# Side-chain substitutions in a minibinder against a CheX-like protein

The target was a chemotaxis phosphatase CheX-like domain-containing protein from Spirochaetota.

Target sequence: MESLQAKNRLAFLNPFIVSAIKVIREMTRVNVVKKAVLLKRGKKSSGGVGIILDLKGDITGKVAYEFSREMTMRLSSMMLRESMIFTSSKDEYKQLLESAILELANIISGNATLYLEQNGFNCDITTPQFYLGKDVDLIPFYLMTIIIEFGTEYGNFTINLSLNNKKYF

Starting minibinder: MSRRRRRELLREIQILLSPRSNPEFVEVMAKRIEKVAKDPDLDEEEKEIVKRLQRRVEEARRIQREKEEEERR

Folding the sequences together gives this model.
Amino acid sequence: MESLQAKNRLAFLNPFIVSAIKVIREMTRVNVVKKAVLLKRGKKSSGGVGIILDLKGDITGKVAYEFSREMTMRLSSMMLRESMIFTSSKDEYKQLLESAILELANIISGNATLYLEQNGFNCDITTPQFYLGKDVDLIPFYLMTIIIEFGTEYGNFTINLSLNNKKYF
Amino acid sequence: MSRRRRRELLREIQILLSPRSNPEFVEVMAKRIEKVAKDPDLDEEEKEIVKRLQRRVEEARRIQREKEEEERR
Repeated sequence: MESLQAKNRLAFLNPFIVSAIKVIREMTRVNVVKKAVLLKRGKKSSGGVGIILDLKGDITGKVAYEFSREMTMRLSSMMLRESMIFTSSKDEYKQLLESAILELANIISGNATLYLEQNGFNCDITTPQFYLGKDVDLIPFYLMTIIIEFGTEYGNFTINLSLNNKKYF
Repeated sequence: MSRRRRRELLREIQILLSPRSNPEFVEVMAKRIEKVAKDPDLDEEEKEIVKRLQRRVEEARRIQREKEEEERR
């Protein structure tokens, strides 16, 4: 039997796991598999694309996505097939990739809040913020962080959660 | 641009763009919508789709302004 604390963590994890698998398949046709769940302090970027947003409401805290640069390019291109055809400059191409991967994270997180709402937790997300580079603190080192590792045929990505339930009993 | 390509682009935007889309995506899609709107061969059905998408862009901009005000608190 899971402890009450473990069961509560699973209640927040599953909305993001299910949403990531569903949304990425629907929008890009890429199949996603959950690989691992780790518990660590903080999350520092490893040189790819980072996306940070917050949850507000009955559940508060930080949500951070990390994609490799290659995965960002492939997912964005598969999402924006027709829009990519009309790209006329390197700057426009970069803007398109950034906007698409931000939107993918936005949709995953928004869908996850719908599952949380079904479970009785009213919450919303903040506007996602894009980060590029190595050693960016996506989640501060003093916060307990659940790292969900996902695998695809194009590599791995993570969703990193540091969340608190304000609604108790 | 050909009619087929215009309609495929409009369909893609209709599927992807929502009033709750992130602001960077909204602005990128708005530029694409404007490109289509300027095509001299646009038919009446396409004009109606463009108008509907432009309304969606405006709604998304309004929602984003509200979100930004909240996030500053």

All structures and binding outcomes described here were predicted computationally, and none was measured.

## 1. L9F, F25W and E70D

When L9F, F25W and E70D were made, predicted binding fell far below that of the starting design, which remained the baseline. In binder helix 1, residue 9 shifted from target E82 and F86 to S83 and M84. In helix 2, W25 kept the phenylalanine's partners and added target M79, but binder N22 and E24 lost their packing against target L102. Residue 70 had no stable contact in either form. The larger rings may have disturbed the fit, although neither was tested alone.

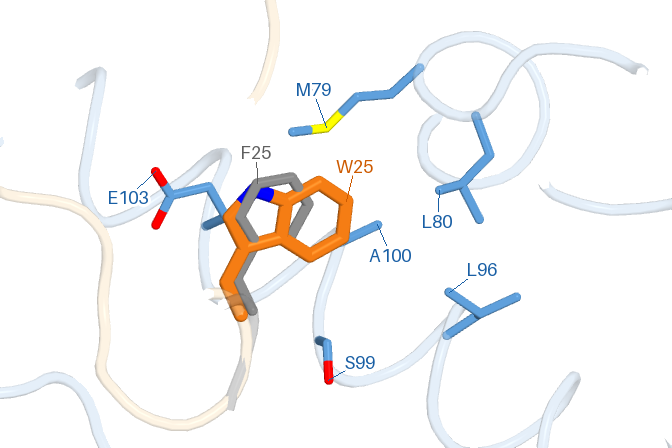
F25W beside target M79, L80, S99 and E103, with the old side chain gray, the new one orange and target residues blue. Each close-up shows one of several predicted models, with close polar atoms joined by dashes; the discussion ignores those that don't recur across predictions.

## 2. M1S and L16I

According to the prediction, the M1S/L16I variant bound about as well as the baseline, and it was not adopted. Serine gave up the N-terminal methionine's contact with target F86. In helix 1, residue 16 exchanged target M79 for M84, and binder E12 lost its hydrogen bond to the target S83 backbone. These contacts appeared dispensable, or were offset by the new packing.

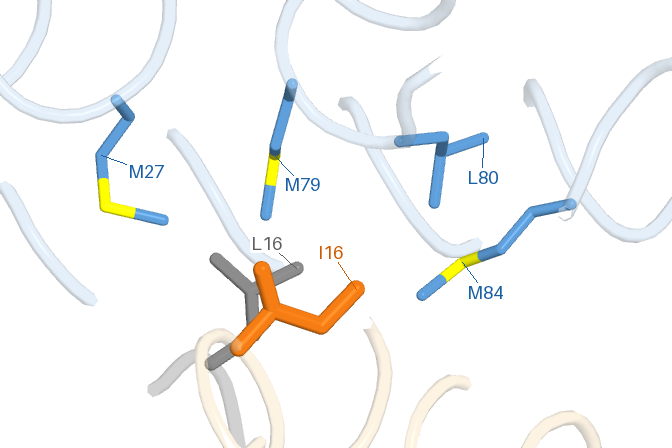
L16I with target M27, M79, L80 and M84.

## 3. S21K, P23T and Q64W

With S21K, P23T and Q64W, the binder was predicted to hold the target far less firmly, and the baseline stood. Binder S21, in the loop before helix 2, had hydrogen-bonded to target E103, while binder P23 packed against target T127 and binder Q64 hydrogen-bonded to it. The variant could not be placed reliably, leaving its contacts unknown. Disruption of this patch was plausible, but no single substitution could be blamed.

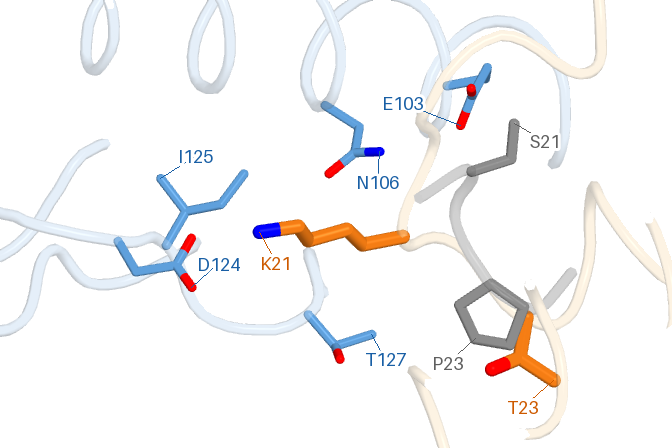
S21K and P23T laid onto the earlier design's pose, near target E103, N106 and T127.

## 4. E70D and E71L

Engineering E70D and E71L into helix 3 gave the target an essentially unchanged partner in the prediction, and neither was kept. Binder L71 preserved the glutamate's packing against target T126 and also reached K56, while residue 70 still made no lasting contact. Extra nonpolar contact near the binder's C terminus seemed to offer little.

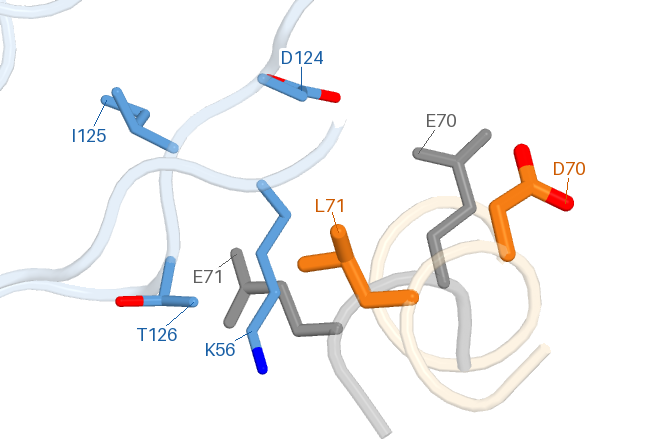
E71L and E70D with target K56 and T126, the old binder laid onto the new pose.

## 5. R5L, P23S and M29G

The R5L/P23S/M29G variant showed greatly reduced predicted binding and was discarded. Binder R5 had only grazed target I85 and F86, and binder M29 had lain at the fringe of target L80, S83 and L96. Binder P23 had rested against target T127. No dependable complex emerged for the variant. Because proline suits the start of a helix and glycine destabilizes its middle, a less stable helix 2 was one possible cause.

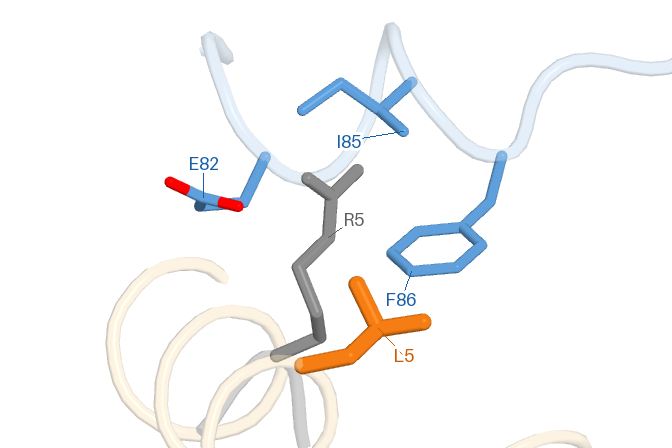
R5L laid onto the earlier design's pose, beside target E82, I85 and F86.

## 6. M1H and E24K

When M1H and E24K were introduced, predicted binding went up, and this variant became the baseline. In helix 2, E24 had placed a negative charge close to target E98. K24 formed a salt bridge with that glutamate and a hydrogen bond to target Q95, while still packing against E98, S99 and L102. Binder residue 1 lost contact with target F86, and binder R5 gained a salt bridge to target E82. Relief of charge repulsion was the likeliest explanation, although E24K was not tested alone.

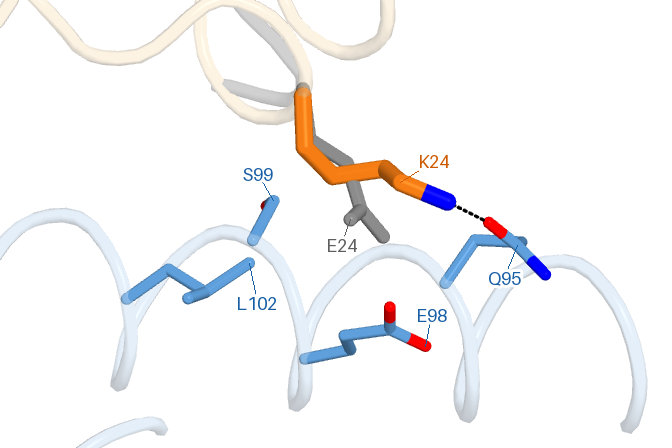
E24K with target Q95, E98, S99 and L102.

## 7. L9V, E12M and E71Y

According to the prediction, the L9V/E12M/E71Y variant bound much like the baseline, which was retained. Binder E12 had hydrogen-bonded to the target backbone from R81 to S83, whereas M12 simply packed against target R81 and M84. Binder V9 and I13 also met target M84, and binder Y71 found no regular partner. New nonpolar packing may have compensated for the lost polar bonds.

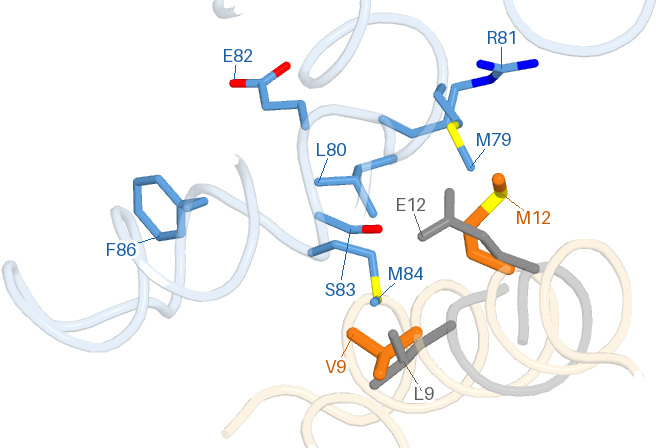
E12M and L9V beside target R81, E82, S83, M84 and F86.

## 8. R5V, R6K and L9V

With R5V, R6K and L9V, the modelled binder held the target about as firmly, so the baseline did not change. Binder residue 5 lost its salt bridge to target E82, but all three new helix 1 side chains lay against target F86. That aromatic ring appeared to accept several kinds of aliphatic neighbour.

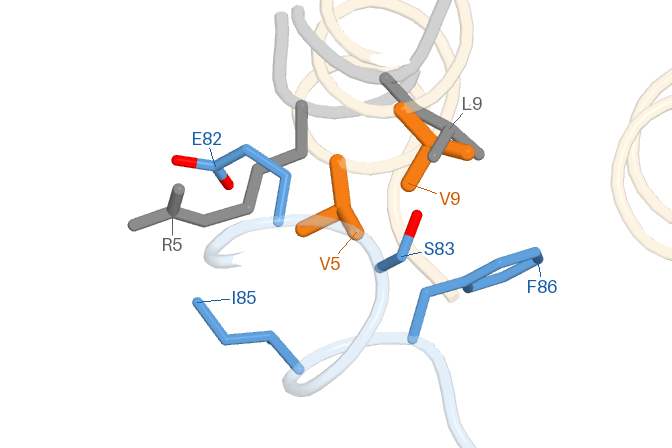
L9V and R5V with target E82, S83, I85 and F86.

## 9. K35S and K67V

Building in K35S and K67V left the binder a comparable partner in the prediction, and neither was carried forward. In helix 2, residue 35 lost a marginal contact with target S88. In helix 3, valine could not reproduce the hydrogen bond from K67 to the target I125 backbone and only brushed T127. Neither lysine seemed essential in this background.

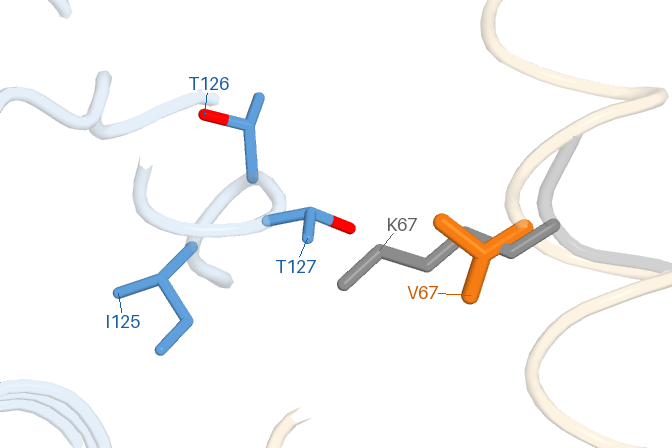
K67V near target I125, T126 and T127.

## 10. N22K, V28L and K67T

The N22K/V28L/K67T variant showed far weaker predicted binding and was set aside. Binder loop residue N22 had hydrogen-bonded to target E103 through both backbone and side chain, and packed against L102 and N106. Binder V28 had sat against target L96 and S99. The variant's position on the target was uncertain. Since K67 had already proved replaceable, suspicion fell on the lost asparagine or the added bulk at position 28.

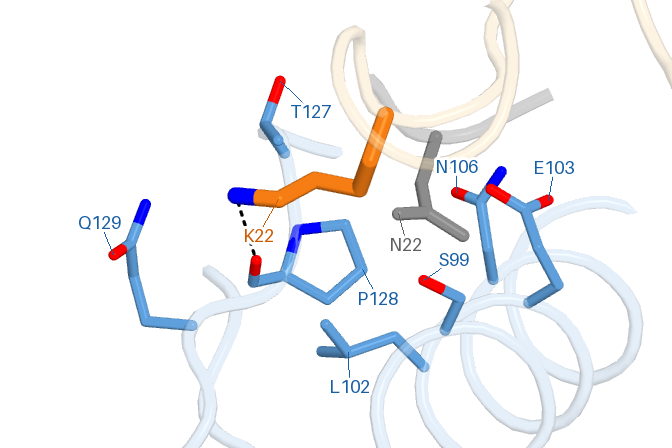
N22K with target L102, E103, N106 and T127.

## 11. E8A, E12R and E46S

When E8A, E12R and E46S were made, predicted binding rose, and all three entered the baseline. In helix 1, A8 still packed against target E82 but no longer confronted it with a like charge. Binder R12 traded the glutamate's hydrogen bonds for bonds to the backbone of target M27 and M79, despite lying near the positive R81. Binder R6, L9 and I13 gained packing against target F86, I85 and S83, respectively, while residue 46 had no consistent contact. Reduced repulsion at position 8 and arginine's ability to donate bonds to carbonyls could both have contributed.

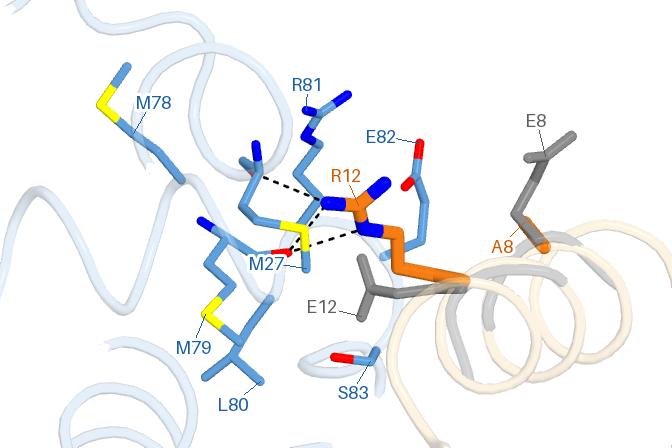
E12R and E8A with target M27, M79, R81, E82 and S83.

## 12. S21A and N22K

According to the prediction, the S21A/N22K variant bound far worse than the baseline, and it was dropped. Both original loop side chains had hydrogen-bonded to target E103, and without them no trustworthy binding geometry was found. Lysine might have been expected to suit a glutamate, but the result suggested that short, well-positioned polar groups mattered more here than opposite charge.

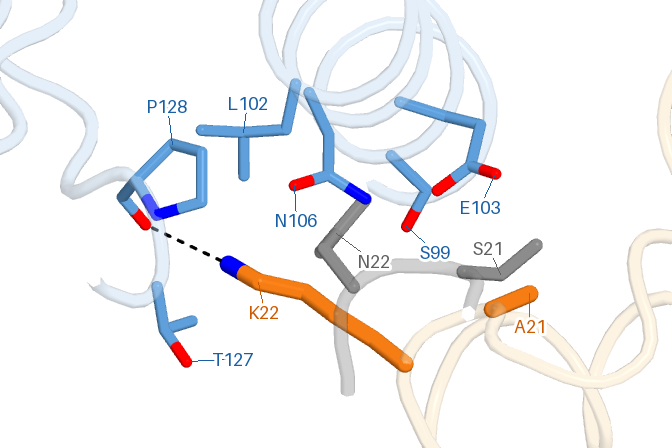
N22K and S21A near target L102, E103 and N106.

## 13. R5K and L16D

With R5K and L16D, the binder was computed to hold the target less firmly, and the baseline was kept. Binder K5 preserved the packing against target I85 and F86. Binder L16 had covered target M79 and L80, but aspartate touched only M79, and nearby binder R12 lost its hydrogen bonds to the target backbone. A carboxylate against this hydrophobic patch was the more probable cause.

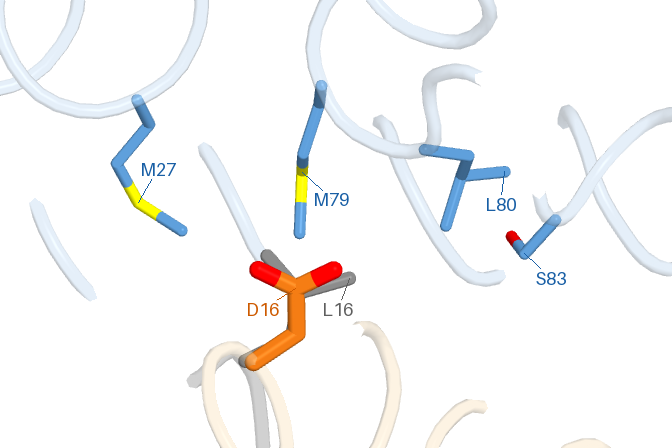
L16D with target M27, M79, L80 and S83.

## 14. L9P, R20Q and P23A

Engineering in L9P, R20Q and P23A made the binder a much looser predicted partner, and the variant was not kept. The binder shifted on the target. Its residue 9 retained target I85 but lost S83 and F86, and its residue 23 lost target T127. Binder Q20 preserved the bond to target N106, which came from the binder's main chain. Proline may have distorted helix 1, although removal of P23 could also have mattered.

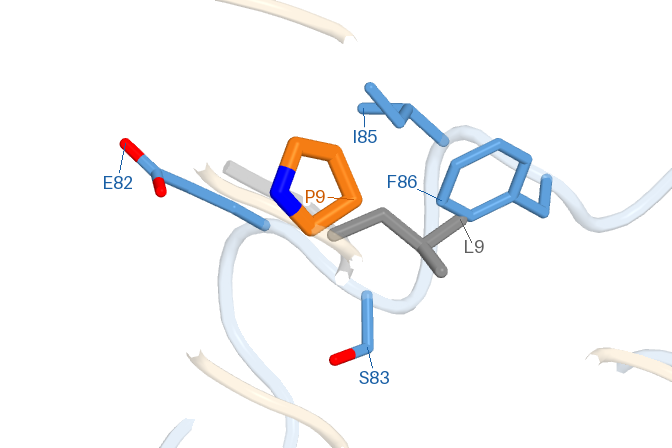
L9P beside target E82, S83, I85 and F86.

## 15. R12E, V28A and R32L

When R12E, V28A and R32L were introduced, predicted binding stayed about level, and the baseline stood. Binder E12 recovered its hydrogen bonds to target R81, E82 and S83, while binder A28 scarcely reached target L96 and S99. Binder L32 gave up a salt bridge to target E92 and bonds to the target backbone, packing instead against S83 and F86. This target loop apparently accommodated more than one arrangement, which cautioned against crediting R12 alone for the gain in variant 11.

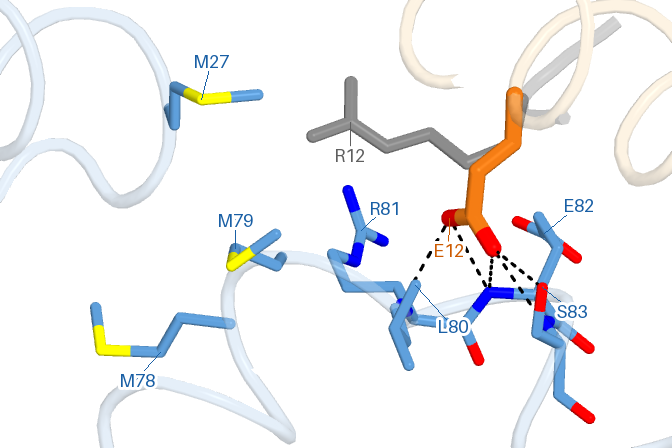
R12E with target M27, M79, R81, E82 and S83.

## 16. R5N, L16I and E71D

The R5N/L16I/E71D variant showed essentially unchanged predicted binding and was not adopted. Binder N5 stayed against target I85 and F86, and binder I16 added target M27 to M79 and L80, consistent with either branched hydrophobic residue suiting that patch. Binder D71 formed a salt bridge with target K56. The contacts did not explain why these additions brought no net gain.

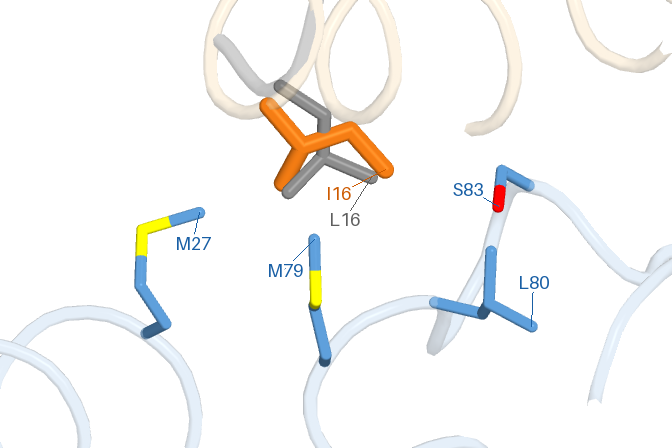
L16I beside target M27, M79, L80 and S83.

## 17. R6T and N22K

According to the prediction, the R6T/N22K variant bound far worse than the baseline, which was retained. Binder R6 had packed against target F86, and binder N22 had hydrogen-bonded to target E103. The variant could not be positioned with any certainty. Every variant containing N22K had behaved this way despite different accompanying substitutions, which strongly implicated it without isolating it.

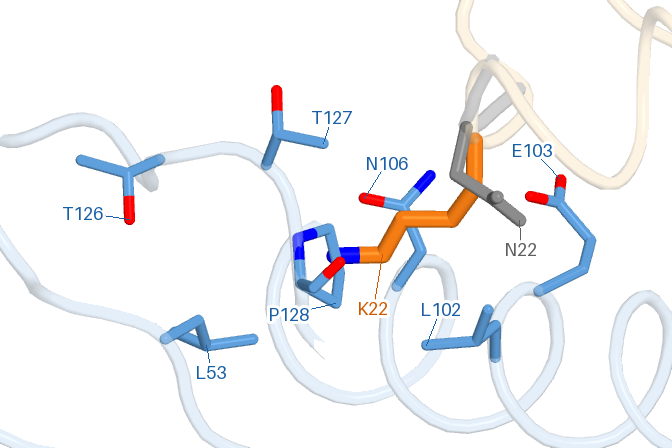
N22K laid onto the earlier design's pose, near target L102, E103, N106 and T127.

## The final design and the target's preferences

The best design was variant 11, which carried M1H, E8A, E12R, E24K and E46S. It was predicted to bind far better than the starting design, and its interface was modelled with confidence.

Final sequence: HSRRRRRALLRRIQILLSPRSNPKFVEVMAKRIEKVAKDPDLDEESKEIVKRLQRRVEEARRIQREKEEEERR

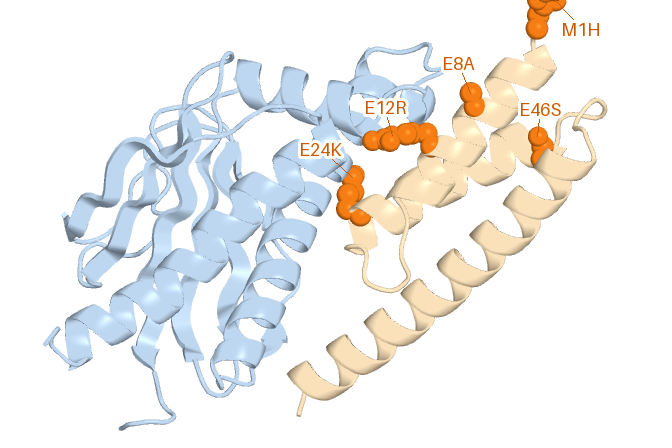
The final complex, with the target pale blue, the binder pale orange and side chains that differ from the start as orange spheres.

The predictions favored keeping the binder's turn into helix 2: short polar S21 and N22 facing target E103, and P23 against target T127. Every variant that altered these positions fared far worse, although always with more than one substitution. They also favored an aliphatic residue at binder position 16 against target M79 and L80, and leucine or valine at position 9 against the target loop around S83 to F86. Binder F25 lay against target S99, A100 and E103, and the only variant that enlarged it did poorly.

Both predicted gains accompanied removal of a binder glutamate facing a target glutamate, favoring alanine at position 8 near target E82 and lysine at position 24 near target E98. In the final model, K24 kept its hydrogen bond to target Q95 but not the salt bridge, so avoiding repulsion may have mattered more than pairing charges. Binder positions 12, 32, 35, 67 and 71 tolerated quite different side chains. With the caveat that substitutions came in groups, the predictions favored avoiding lysine at position 22, an acid at 16, and helix-disrupting residues at 9 and 29.